Researcher: The target is a nuclear transport factor 2 family protein: MSTLEEIQLVEQRLREAMLGSNIEELDALLSDELLVTGPDGKLVGKADDLAAHRTGIVRIESMVPQETIIKILPETAVVFALMAMQGFIQDQAFAGLYRYTRVWSRQTGNWQIVAAHISPAT

The starting antibody Fv is: VH: EVQLVQSGAEVKKPGSSVKVSCKASGGSFYLSSVSWVRQAPGQGLEWMGGIVTYFGQTNYAQKFQGRVTITADESTSTAYMELSSLRSEDTAVYYCARARSKDPGGLIWGQGTLVTVSS VL: NFMLTQPHSVSESPGKTVTISCTRSSGSISGSYVYWYQQRPGSAPTTVIYRGNERASGVPDRFSGSIDSSSNSASLTISGLKTEDEADYYCQSADVSDLLKVFGGGTKLTVL

In silico complex, binder last:
């Protein structure tokens, strides 16, 4: 399996885990040192991200990839994904297009996300 | 133990505007949303709109579209609701409500802000 | 655009069981979470049930929520009624396609 195919597979696993709020899969795919920059400009770590799914604060109803660009580097991949998403944060609905940048690392022997940025795309 | 504290009661004339604040104390604002709900005397709860603060996305009930503006200031943990072109039927108690970030117990409600619109 | 319909009032004796219905006019009741709020006179609402059937912290076991997809409705059931349960009860739901929240009209519970 090529590195590109491996990244496509873990990206699909991530989408499925987010849609199902699958804590075990998210825990496996996220580095313990993960930092995510949100559209609010704040940095959050893995524990807060998992807690949002565990508590049901975040419920994603659909995620449909619109564009995906994957750049392969030694032991690293950078993914740029444009996603059409719908869901709820708490009891407030959201819907729109969102740009994700994710950095995957294989330093631990398995692909894990070590950094990400999320912003609305107009 | 997040608490929501709203600004005090206001008396307004028809045609003016009111801006009600809702400050959260304690707890995390990560992935938060804030709803604004009003209740006219003797009436039920009426959702006016809300904001998904993470994305900065506002949603408004059609009845209030064009008259309501909901904003949030994450640095002060404060949400705002401004209602313009006030009429006597806008006399109500205005509530902010917000979900708990780490304990799924539903909404936490502010104490309410009475807005009286009279000439 | 949907409505949630509740009975205007219900009454029952202490120790008995009451069920308050909440019927959704269009779209599936199961497509989003349903919440139930209690409001006593002069007070802000408080959450009783979240996510259709989960009790909020501090809510007694005699309060329960359920969803009936066939009638497109949610229900709040209160068993072992106490006089302190006398309040207004509101259901609330949302719709991701309309980005809206909707409250039911409210039900006044009287404990005789």

Where do they meet?

Modeller: Mainly along target residues Q86 to A95, two strands joined by a loop, and at patches around P39 and T55 to R59. All structures and outcomes here are computed, and none is confirmed by experiment. Numbering is sequential along each chain; antibody residues are marked heavy or light, and the rest are the target's.

Researcher: Are heavy K102D, heavy L107F and light S32Y an upgrade?

Modeller: Heavy K102 forms a salt bridge with D48, heavy L107 has no steady contact, and light S32 rests against F88. The design is a predicted downgrade, so the start remains the current lead. Light Y32 still meets F88 and heavy F107 grazes Q90 and D91, but the charge reversal removes the bridge, which may contribute.

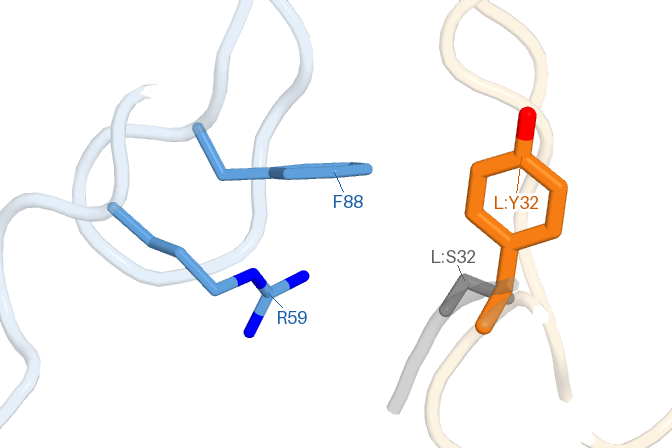
Light S32Y near R59 and F88, with the old side chain gray, the new orange and target residues blue. Dashes in these pictures mark polar contacts in a single prediction; the text goes by what most predictions agree on, which may be fewer bonds.

Researcher: Do heavy S35R, heavy R100G and light V96L make a better or worse binder?

Modeller: Heavy S35 hydrogen-bonds to Q92, heavy R100 grazes I57 and Q90, and light V96 touches Q86 to F88 and A93. A better binder is predicted, and it becomes the current lead. Heavy R35 bonds to Q90's backbone, heavy G100 has no steady contact, and light L96 keeps F88. D91 gains a hydrogen bond from light Y35 and a salt bridge from light R51. Gripping this loop plausibly outweighs lost bonds to D48 and D49.

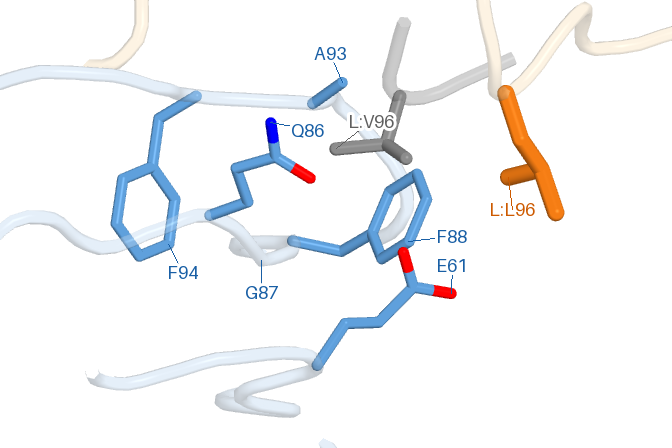
Light V96L near E61, Q86 to F88, and A93.

Researcher: Does light Y33F improve or worsen binding?

Modeller: Light Y33 only brushes R59 and D91. The prediction looks neutral, so the current lead stays. Phenylalanine lies against R59, and the hydroxyl seems dispensable.

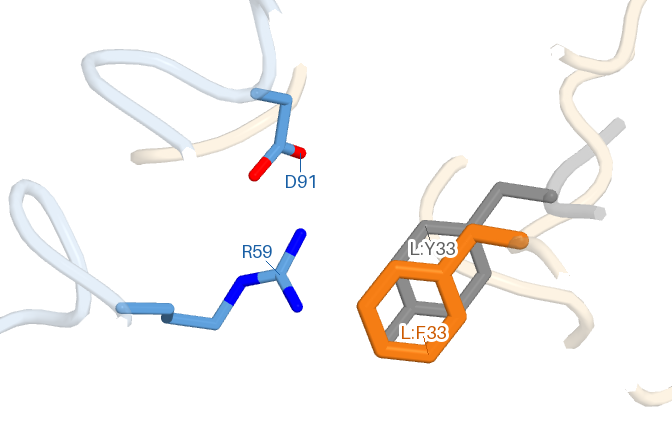
Light Y33F beside R59 and D91.

Researcher: Is light Y33F an upgrade alongside heavy G56N and light K101R?

Modeller: Light Y33 brushes R59 and D91, heavy G56 has no steady contact, and light K101 bonds to D91's backbone. Yes, it's a predicted upgrade, and all three carry forward. Light F33 meets R59, light R101 keeps the bond, and heavy N56 adds no contact. Since light Y33F alone is neutral, its companions probably matter, though the contacts don't show how.

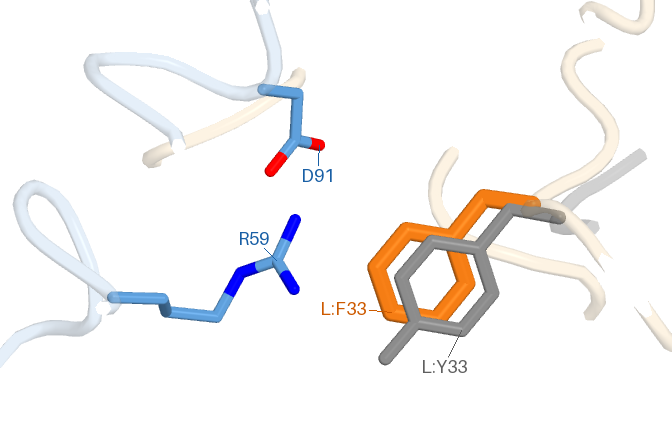
Light Y33F with R59 and D91.

Researcher: Is the binder better or worse with heavy V52D, Q57M and P104N?

Modeller: Heavy V52 sits against I89 and Q92, and heavy P104 against I57. Heavy Q57 touches F94 and bonds to Y98 and A95's backbone. The predicted binder is far worse and is dropped. It has no reliable pose, but burying a charge beside I89 and removing glutamine's hydrogen bonds could both hurt.

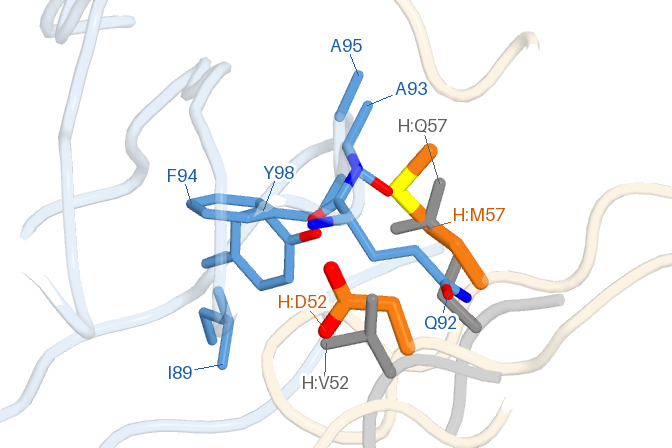
Heavy Q57M and V52D laid onto the earlier pose, near I89, Q92, F94 and Y98.

Researcher: What do heavy S32Q, V52Y and A99L do to binding?

Modeller: Heavy S32 skims I89 and Q90, heavy V52 meets I89 and Q92, and heavy A99 touches Q90. They greatly worsen predicted binding and are discarded. No dependable pose emerges; three larger side chains may crowd the target's loop.

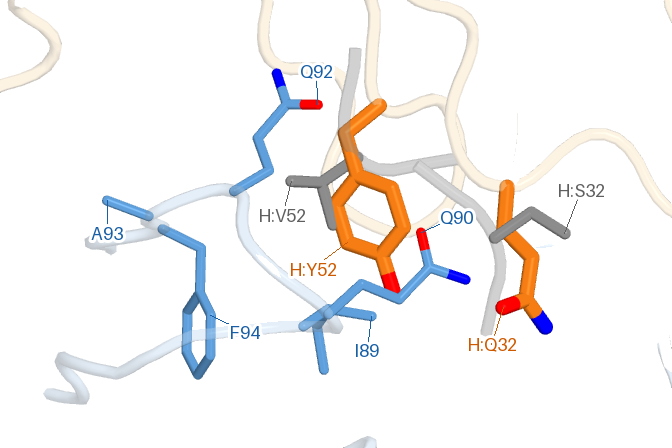
Heavy V52Y and S32Q near I89, Q90 and Q92.

Researcher: Would heavy R35K, I51Q and V52L upgrade the current lead?

Modeller: Heavy R35 bonds to Q92 and Q90's backbone, heavy I51 grazes Q92, and heavy V52 meets I89 and Q92. No, it's a steep predicted downgrade. Lysine keeps only the Q90 bond, while glutamine and leucine retain their predecessors' partners. Backbone bonds to I89 and A95 vanish and one to A93 appears, suggesting a shifted fit.

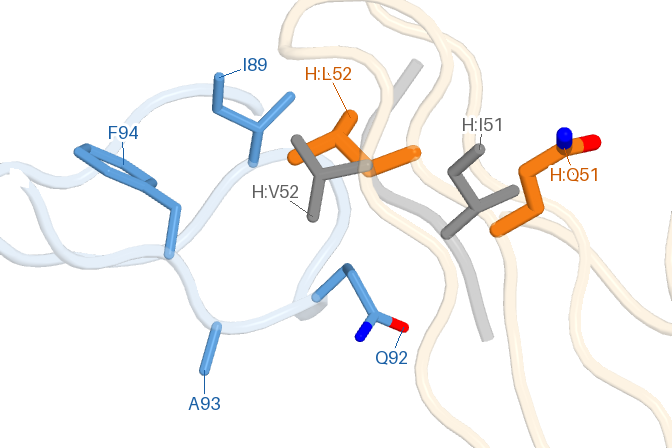
Heavy V52L and I51Q near I89 and Q92.

Researcher: Does heavy F29S alone give a better or worse binder?

Modeller: Heavy F29 has no steady target contact. The modelled binder is far worse, so phenylalanine stays. Serine brushes I57 and Q90, and light D98 loses A93. The ring may support the first heavy-chain binding loop from within.

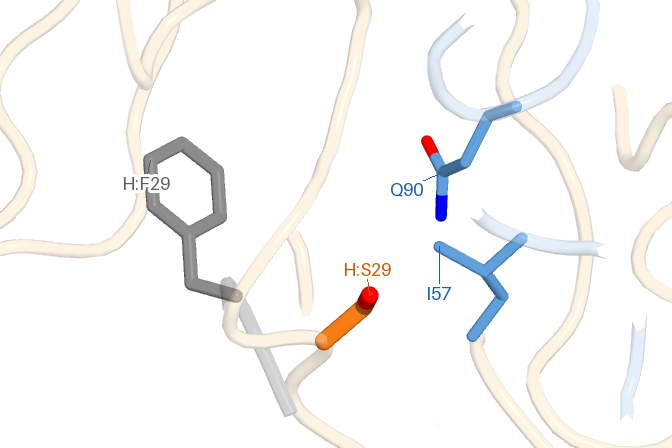
Heavy F29S near I57 and Q90, with the old binder laid onto the new pose.

Researcher: Does heavy F55L improve or worsen binding?

Modeller: Heavy F55 nestles among P39, I89, F94, Y98 and I118. The mutation sharply worsens predicted binding and is dropped. Leucine loses P39 and I118, probably because it cannot span this hydrophobic patch as the ring does.

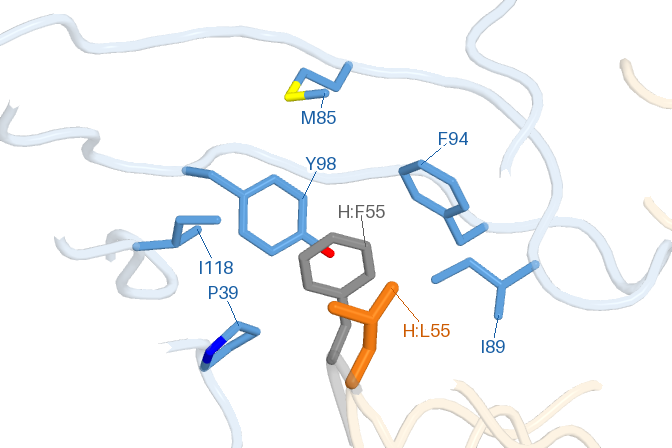
Heavy F55L among P39, I89, F94, Y98 and I118.

Researcher: Are heavy R98N, heavy G105E and light D98T an upgrade?

Modeller: Heavy R98 grazes Q90, heavy G105 grazes D91, and light D98 touches A93 and bonds to its backbone. No, they are a large predicted downgrade. Heavy N98 still grazes Q90, but the other two lose contact, and heavy S33 loses its bond to I89. Repulsion between glutamate and D91, or a reshaped heavy loop, might contribute.

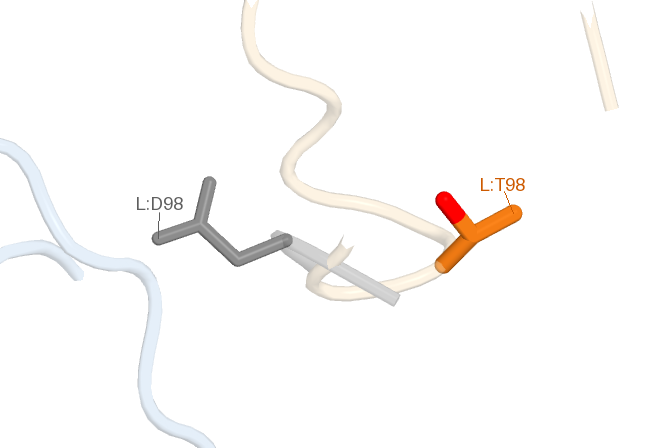
Light D98T, with the old binder laid onto the new pose and no target residue close enough to draw.

Researcher: And light D98E alone, better or worse?

Modeller: Light D98 holds A93, as before. A worse binder is predicted, so aspartate stays. Glutamate leaves A93 for F88, suggesting its extra length fits less well.

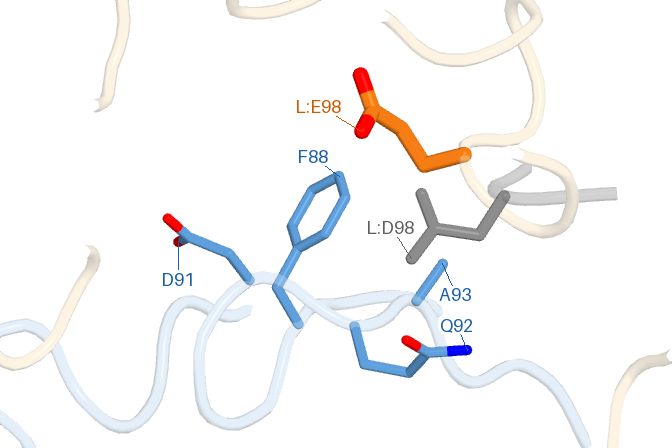
Light D98E near F88 and D91 to A93.

Researcher: How do heavy L31P, R35G and G50S affect binding?

Modeller: Heavy L31 touches I57, V58 and I89, heavy R35 bonds to Q90 and Q92, and heavy G50's backbone bonds to Q92. They worsen predicted binding and aren't kept. Proline loses V58, while heavy G35 and S50 merely skim Q92. New bonds from the heavy backbone to Q90 apparently don't compensate.

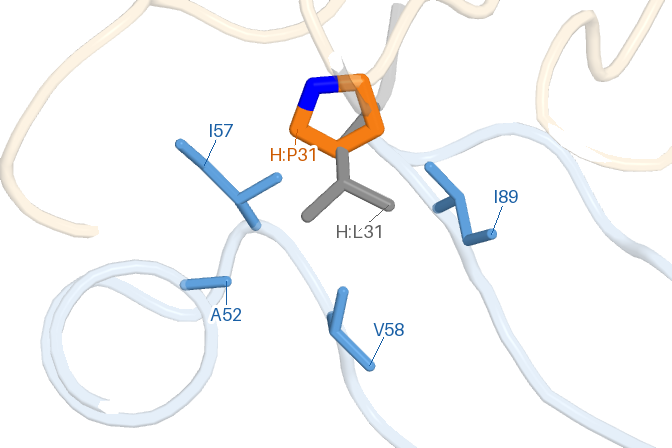
Heavy L31P near A52, I57, V58 and I89.

Researcher: Is light R101H an upgrade?

Modeller: Light R101 bonds to D91's backbone. Yes, it's a predicted upgrade and becomes the current lead. Histidine rests on Q92 and bonds to A93's backbone, which light D98 releases. Heavy F55 gains P120, and light R51 gains T55 and G56. The compact ring may let both chains settle more closely.

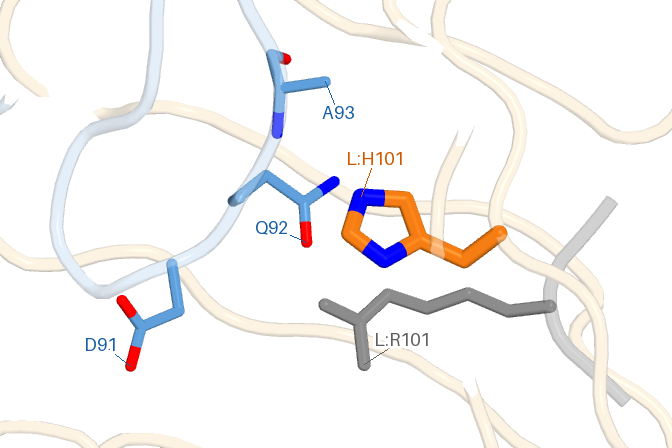
Light R101H beside D91, Q92 and A93.

Researcher: Do heavy S32Y, heavy Q57L and light H101K make a better or worse binder?

Modeller: Heavy S32 skims Q90, heavy Q57 touches F94 and bonds to Y98, and light H101 holds Q92 and A93. The predicted binder is far worse and is dropped. Its pose is too uncertain to read, though lost hydrogen bonds and crowding near Q90 are plausible causes.

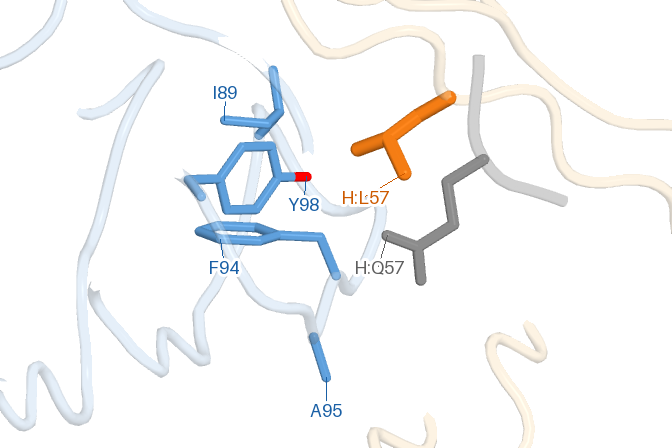
Heavy Q57L near I89, F94, A95 and Y98.

Researcher: Do heavy F29S, heavy A99P and light S32Y improve or worsen binding?

Modeller: Heavy F29 lacks steady contact, heavy A99 touches Q90, and light S32 brushes F88. They greatly worsen predicted binding. Heavy S29 bonds to Q90, heavy P99 keeps Q90, and light Y32 lies against F88, but heavy S33's bond to I89 and heavy F55's contact with P120 disappear. Heavy F29S is the likeliest cause, given its effect alone.

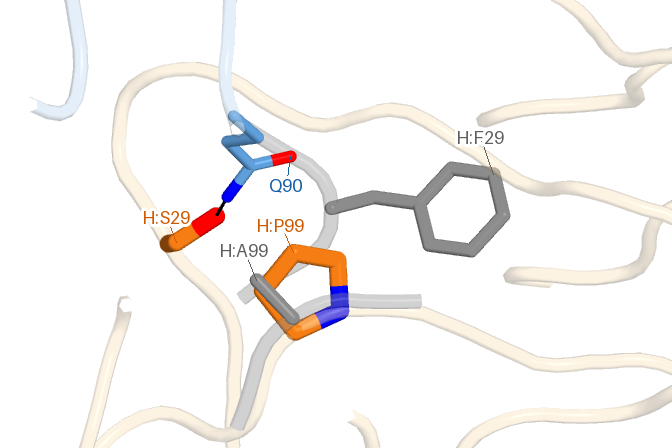
Heavy A99P and F29S beside Q90.

Researcher: Which design comes out best?

Modeller: The one carrying heavy S35R, G56N and R100G with light Y33F, V96L and K101H. It has a confidently modelled interface and is predicted to bind far better than the start: VH: EVQLVQSGAEVKKPGSSVKVSCKASGGSFYLSSVRWVRQAPGQGLEWMGGIVTYFNQTNYAQKFQGRVTITADESTSTAYMELSSLRSEDTAVYYCARAGSKDPGGLIWGQGTLVTVSS VL: NFMLTQPHSVSESPGKTVTISCTRSSGSISGSFVYWYQQRPGSAPTTVIYRGNERASGVPDRFSGSIDSSSNSASLTISGLKTEDEADYYCQSADLSDLLHVFGGGTKLTVL

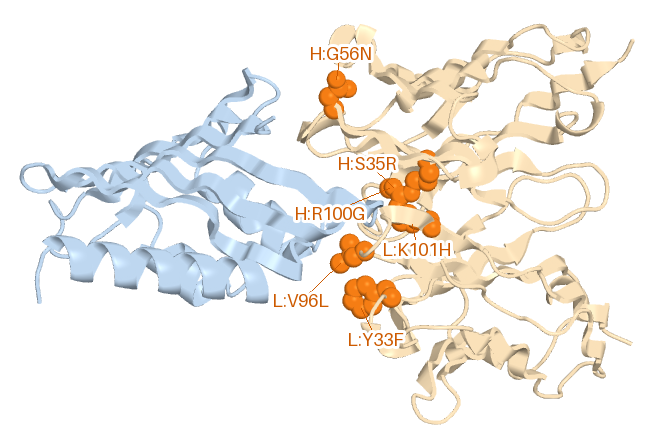
The final complex, with the target pale blue, the binder pale orange and side chains that differ from the start as orange spheres.

Researcher: What does this target want from a binder?

Modeller: The predictions favor hydrophobic cover around I89: aromatic heavy F55 reaching P39 and I118, supported by heavy Y54, L31 and a compact V52. They also favor polar partners for Q90 to A93: heavy R35 for Q90's backbone, light Y35 and R51 for acidic D91, and light H101 for Q92 and A93.

They disfavor shrinking heavy F55 or F29, although the latter has no steady target contact, and lengthening light D98. Every design replacing heavy V52, or making heavy Q57 nonpolar, also fares far worse, but always alongside other mutations, so those cautions are less certain.